User: A glutamate on a beta strand, with other acidic side chains close by, stands out in this site on an N-acetyltransferase from an unclassified Butyrivibrio. What does a nanobody need to fit there?

The target sequence is: MEADLEEKKENRIFLRRATMEDAEDLLRWRNDETTRANSFTKDVIDLDSHKKWLSKKLSQSDCHLFVMMDGDEKVGNIRVDVEGDVGEISYMIAPKKRGRGYGKKIIALVEKEMPAEVKTLIGLTLKDNKVSGRCFLANGYTASDAEDALCYSKGIN

The starting nanobody is: EVQLVESGGGLVQPGRSLTLSCAASGFFSIFNPVGWYRQAPGKQRELVAAIRNGKTNYADSVKGRFTISRDNAKNSIYLQMNSLRPEDTALYYCAAIIGPRRPVYYWGQGTQVTVSS

Backbone model:
């Protein structure tokens, strides 16, 4: 019983590609007060603008957008925008799912999804976003000062 | 800490050539694009040349005269300036950018180029 539950829990956490059916959940997470406070862009986004943005991102070959699932529950999303051999991570954890280790897990999982030509992953955070910073550091990223941000970087290939 | 250090500026006569160099430290391999900007007295800073994903872009005023290059092995960016004109007189800045989503700029201190007879 206990071993079966632990095995089932480990097998439940995975990334899947986002679709337009995710639009409202992604928007709700993006417009959450805490998400906006930790973001470089503070604006509330309307649904029509978000759907146009999401449709464009899903069609781009240089953008990899995933939803992290825990069983049937959506617990966060992660996007990697690629230019050259560098991918830039942007991720969110669903507001009600914060503080449960999902941030560390979503970063670890996306590293395995990157095509071979992506040689480096980076994340840029506000300097006071300690929670996100700890998630990158826990995955072996190296921090550096980058003007008005912290840049976390890791070689993956 | 990332630092960009320009060199190679100076006083030259019109029609002559100069090569500017920009030595980078830190995370040079992740910079994309990289480029050169200039600021003449009383004017705004303007883009001169850039390399993004190996593709070059030039301001119209310098096309055919200036060539930008990048050497990742030497952590360096170069600007070859030929057929210099008095209007090329400016403080030249090396710039390096990270972040395809949110560009973050690193700037050098600048090197003066003065073209005068």
């Amino acid at each position: 019983m206990e071993a079966d539950l632990e095995e089932k829990k480990e097998n439940r956490i995975f990334l899947r590609r986002a679709t337009m059916e995710d639009a409202e959940d992604l928007l709700r997470w993006r417009n959450d007060e805490t998400t906006r406070a930790n973001s470089f862009t503070k604006d509330v986004i309307d649904l029509d603008s978000h759907k146009k943005w999401l449709s464009k991102k899903l069609s781009q070959s240089d953008c990899h957008l995933f939803v992290m699932m825990d069983g049937d529950e959506k617990v966060g999303n992660i996007r990697v925008d690629v230019e050259g051999d560098v991918g830039e991570i942007s991720y969110m954890i669903a507001p009600k799912k914060r503080g449960r280790g999902y941030g560390k897990k979503i970063i670890a999982l996306v590293e395995k999804e990157m095509p071979a030509e992506v040689k480096t992953l980076i994340g840029l955070t506000l300097k006071d976003n300690k929670v996100s910073g700890r998630c990158f550091l826990a995955n072996g990223y190296t921090a550096s000062d980058a003007e008005d941000a912290l840049c976390y970087s890791k070689g993956i290939n | 800490e990332v630092q960009l250090v320009e060199s190679g500026g100076g006083l030259v006569q019109p029609g002559r050539s100069l090569t500017l160099s920009c030595a980078a430290s830190g995370f040079f391999s992740i910079f994309n694009p990289v480029g050169w900007y200039r600021q003449a007295p009383g004017k705004q800073r303007e883009l001169v040349a850039a390399i993004r994903n190996g593709k070059t872009n030039y301001a119209d005023s310098v096309k055919g005269r200036f060539t930008i290059s990048r050497d990742n092995a030497k952590n360096s960016i170069y600007l070859q300036m030929n057929s210099l004109r008095p209007e090329d007189t400016a403080l030249y800045y090396c710039a390096a950018i990270i972040g395809p989503r949110r560009p973050v700029y690193y700037w050098g201190q600048g090197t003066q180029v003065t073209v005068s007879s």

Advisor: That glutamate is target E83, numbering sequentially along each chain with no antibody scheme. In the starting model it forms a salt bridge with binder R52 and a hydrogen bond with binder N53, both in CDR2. CDR3 stretches from the target's acidic D81, E83 and E88, across its nonpolar L124 and C151, to the loop around A146. All structures and binding effects here are computed, and only experiments could confirm them.

User: What does G99D/Y105F do to the nanobody?

Advisor: The pair is predicted to destabilize the complex. In the starting CDR3, G99 lightly brushes target E88, I122 and L124, and Y105 has a backbone hydrogen bond to target E147. The mutant cannot be placed reliably, so its contacts are unknown, and neither substitution can take the blame alone.

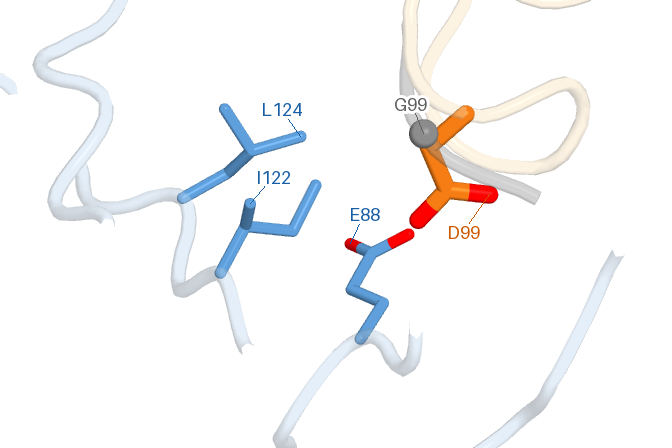
G99D is overlaid on the earlier pose near target E88, I122 and L124, with the old residue gray, the new one orange and target residues blue. The close-ups each come from a single predicted structure, whose polar contacts are dashed; only those that persist from model to model count as bonds in the text.

User: How about V104E?

Advisor: Predicted affinity falls. V104 in CDR3 rests against target L124 and A146, and the glutamate version has no dependable docking geometry. A charge on this nonpolar surface would probably shed water without finding a partner to compensate.

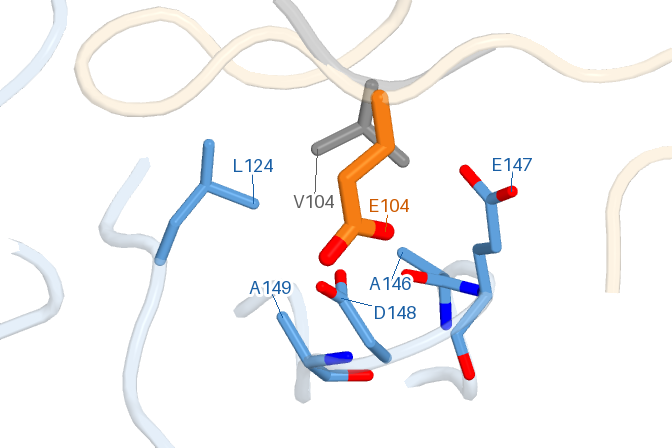
V104E is overlaid on the earlier pose beside target L124, A146, E147, D148 and A149.

User: And R101P?

Advisor: It is expected to reduce affinity. R101 in CDR3 forms salt bridges with target D81 and E88, has a backbone hydrogen bond to E88 and touches S90, although it lies near the like charge of target R79. The mutant's placement is uncertain, but proline removes both the positive charge and the backbone NH, and either loss could matter.

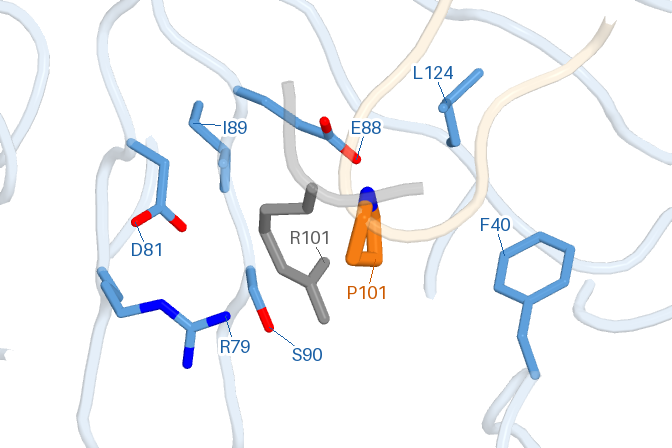
R101P is superimposed on the earlier pose among target F40, R79, D81, E88 and S90.

User: What happens with N32S in CDR1?

Advisor: The modelled interaction gets weaker. Binder N32 only grazes target E83, and the serine mutant yields no trustworthy arrangement, so the contacts leave this loss unexplained.

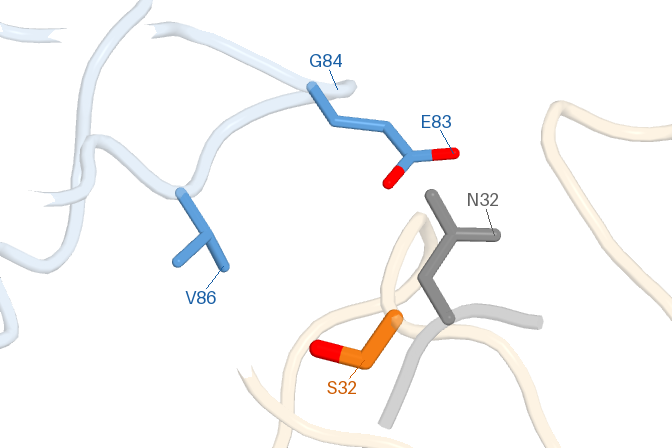
N32S is shown with target E83, G84 and V86.

User: What about P100D?

Advisor: This is predicted to destabilize the complex, leaving the starting design as the running best. P100 in CDR3 lies against target E83 and E88. Aspartate would plausibly be repelled by those carboxylates, though the mutant's position is too uncertain to show it.

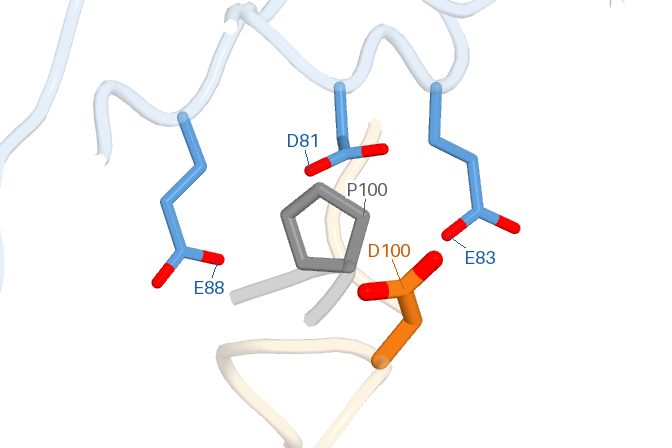
P100D is laid over the earlier pose near target D81, E83 and E88.

User: And P100L at the same position?

Advisor: Predicted affinity rises sharply, and this mutant becomes the running best. Leucine keeps the contacts with target E83 and E88, reaches D81 and V82, and adds a backbone hydrogen bond to E88. A larger side chain and a freed backbone NH likely let it fit the strands more closely. That apparently outweighs losses elsewhere: binder I98, R101 and V104 stop pressing against target C151, D81 and A146, respectively, and binder E1 nears the like charge of target D145.

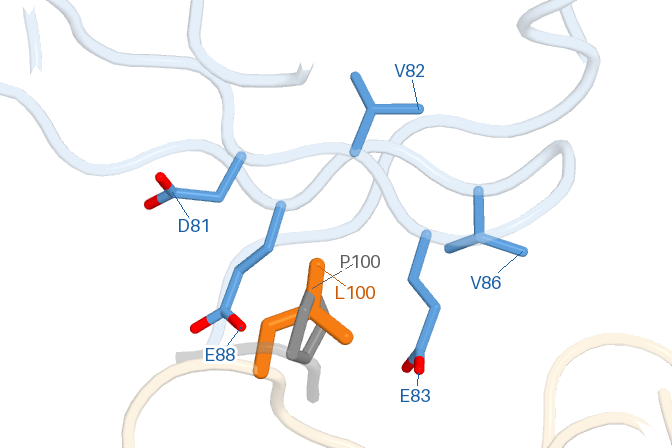
P100L is shown with target D81, V82, E83, V86 and E88.

User: With that leucine in place, what does I98V do?

Advisor: It is expected to enhance affinity and is carried forward. In the leucine background, CDR3 residue I98 leans on target I122, whereas valine meets target C151. Meanwhile binder I30 trades target V86 for I122. Trimming the side chain may let CDR1 and CDR3 share this nonpolar patch more comfortably.

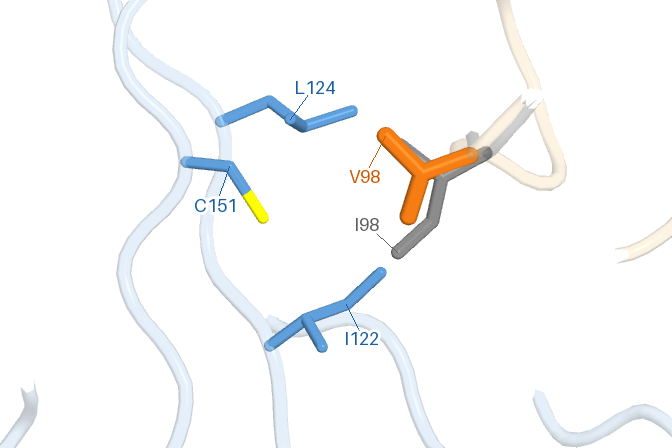
I98V is shown with target I122, L124 and C151.

User: How does P33E/L100I compare?

Advisor: The modelled interaction gets stronger, so both substitutions join the running best. Binder position 33 in CDR1 has no persistent target contact with either residue, and I100 keeps the same partners as leucine. Binder R101 gains a backbone hydrogen bond to target E88, as seen in the starting model, while binder I30 leaves target T120. Beta-branched isoleucine may favor an extended backbone, but its effect cannot be separated from that of P33E.

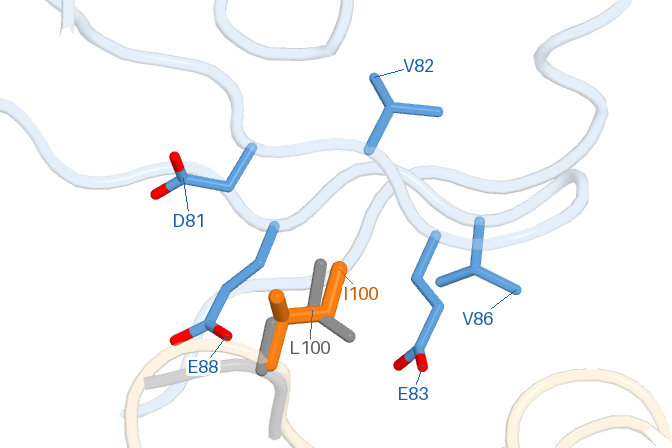
L100I is shown with target D81, V82, E83, V86 and E88.

User: What does Y106D do?

Advisor: It is predicted to destabilize the complex severely. In the running best, Y106 in CDR3 hydrogen bonds to target S144 and lies across S144, D145 and A146. No reliable binding mode emerges for the mutant. Losing the ring and putting a negative charge near target D145 could both contribute.

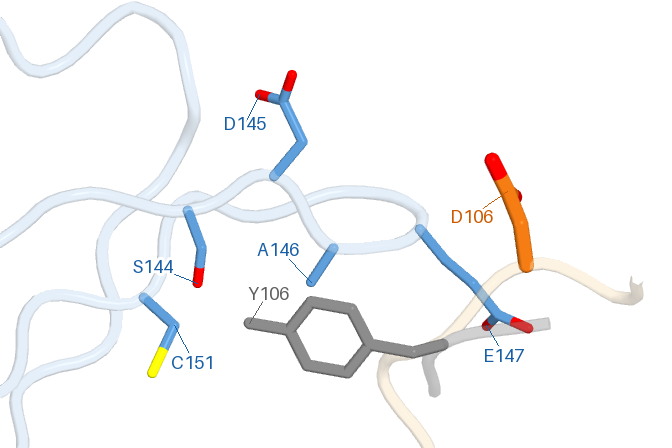
Y106D is shown with target S144, D145, A146, E147 and C151.

User: And Y106V?

Advisor: Predicted affinity falls steeply here too. Valine makes no lasting target contact, and binder V2 and F27 lose touch with target S144 and S153. Binder V104 shifts from target A149 to A146 and E147, and binder R102 gains a salt bridge to target D148, without making up the difference. Since an uncharged replacement also fares badly, losing tyrosine's reach and hydrogen bond seems the shared problem.

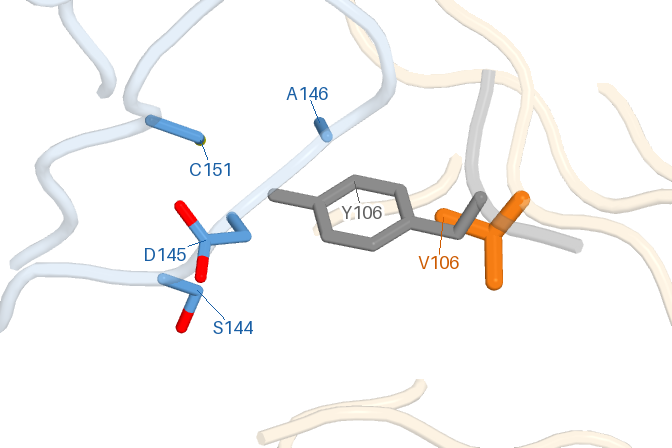
Y106V is shown with target S144, D145, A146 and C151.

User: What about S29R/Y106H?

Advisor: Together they are expected to reduce affinity. In CDR1, S29 only skims target V86 and T120, whereas arginine forms a salt bridge with target D85. Binder V98 also picks up target I122. Histidine preserves the hydrogen bond to target S144 and the contact with A146, but no longer lies snugly over S144 and D145. The smaller ring may be only a partial stand-in for tyrosine, though the arginine's own effect is unknown.

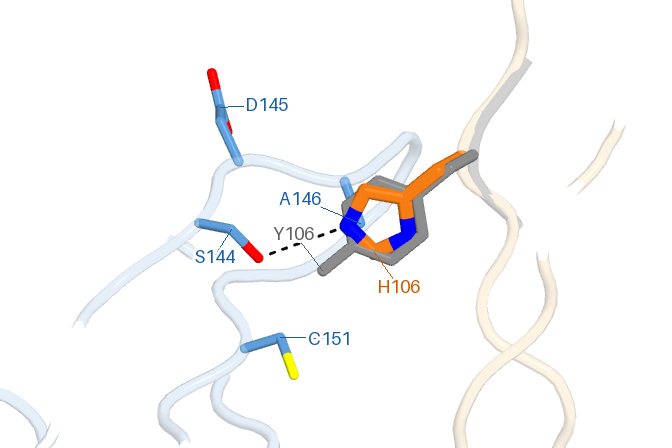
Y106H is shown with target S144, D145, A146 and C151.

User: What happens on restoring isoleucine with V98I?

Advisor: The modelled interaction weakens. The side chain moves from target C151 back to I122. Binder I30 regains target T120, but binder V2 and F27 part from target S144 and S153. This agrees with the earlier comparison and suggests that extra bulk here disturbs the surrounding fit.

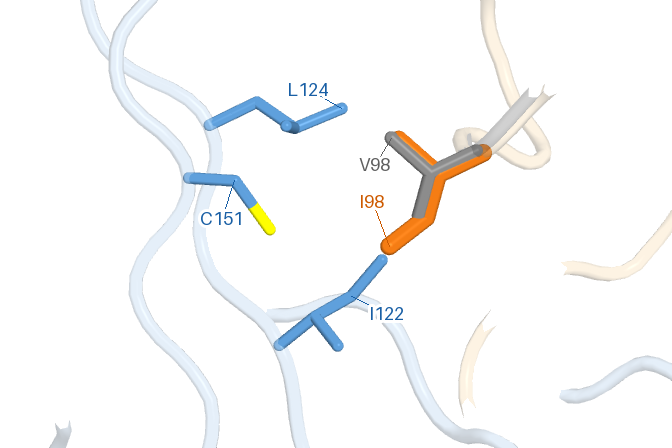
V98I is shown with target I122, L124 and C151.

User: And V98L?

Advisor: Predicted affinity falls, so valine stays. Leucine touches both target C151 and I122, while binder I30 slips from I122 to T120. Reaching C151 is evidently not enough, and the smaller size of valine may be what suits this spot.

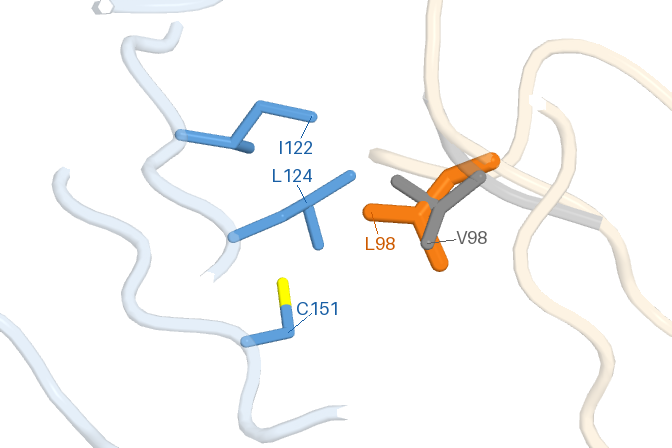
V98L is shown with target I122, L124 and C151.

User: How does N32Y fare?

Advisor: It is predicted to destabilize the complex. In the running best, binder N32 hydrogen bonds to target E83, while tyrosine makes only glancing contact there. Binder V98 gains target L124, but that apparently does not offset losing a well-placed amide.

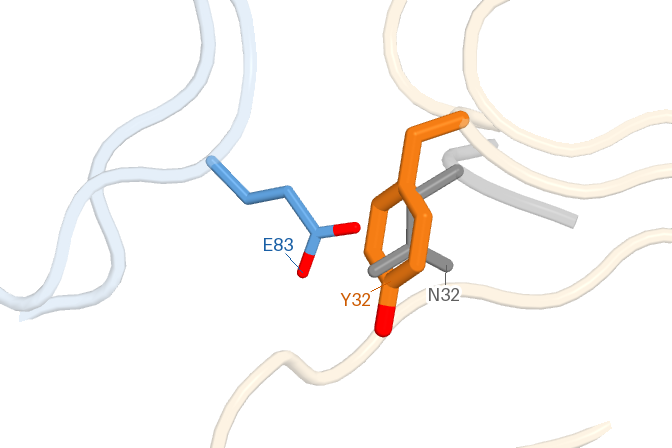
N32Y is shown with target E83.

User: What does G99D do on its own?

Advisor: Predicted affinity is essentially unchanged, and the running best keeps glycine. Faint contacts with target E88, I122 and L124 give way to a faint one with E83. Binder I100 loses target V82 and its backbone hydrogen bond to E88, and binder N53 sits less closely against E83. In exchange, I100 reaches target V86 and binder I30 reaches target T120, so the changes may cancel. This does not pin the earlier G99D/Y105F loss on Y105F, because the background differs.

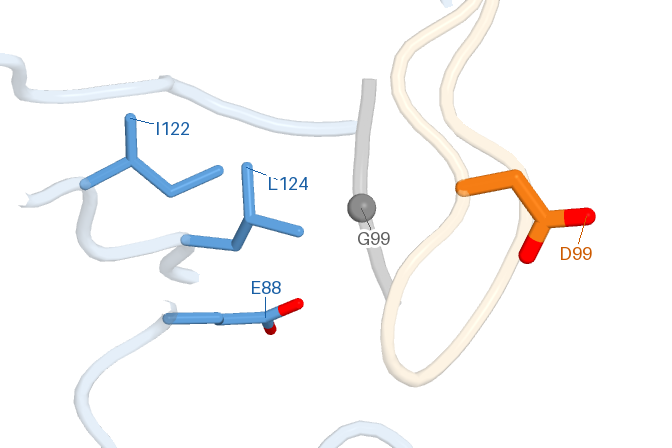
G99D is shown with target E88, I122 and L124.

User: Which design comes out best overall?

Advisor: The nanobody carrying P33E/I98V/P100I relative to the start. Its predicted affinity is far higher than the starting design's, and confidence in its modelled interface is moderate.

Its sequence is: EVQLVESGGGLVQPGRSLTLSCAASGFFSIFNEVGWYRQAPGKQRELVAAIRNGKTNYADSVKGRFTISRDNAKNSIYLQMNSLRPEDTALYYCAAIVGIRRPVYYWGQGTQVTVSS

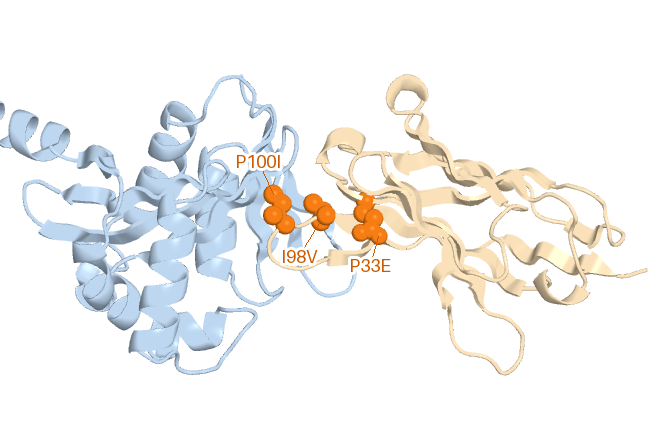
The whole final complex is shown with the target pale blue, the binder pale orange and side chains that differ from the start as orange spheres.

User: So what does this target want from a binder?

Advisor: The predictions favor a CDR3 that fits closely along the target's strands. At binder position 100, that means leucine or isoleucine lying over target D81 through E83, with a backbone free to hydrogen bond to E88. Position 98 does best with a compact valine against target C151, position 104 with a nonpolar side chain against target L124, and position 106 with tyrosine spanning target S144 through A146.

Polar partners complete the modelled interface. Binder N32, R52 and N53 engage target E83, and binder Y105 and W107 hydrogen bond to target E147. Binder R101 hydrogen bonds to target E88 and S90, although its starting salt bridges are absent from the final model.

The predictions argue against acidic residues at binder positions 100, 104 and 106, proline at 100 or 101, isoleucine or leucine at 98, serine or tyrosine at 32, and giving up the tyrosine ring at 106.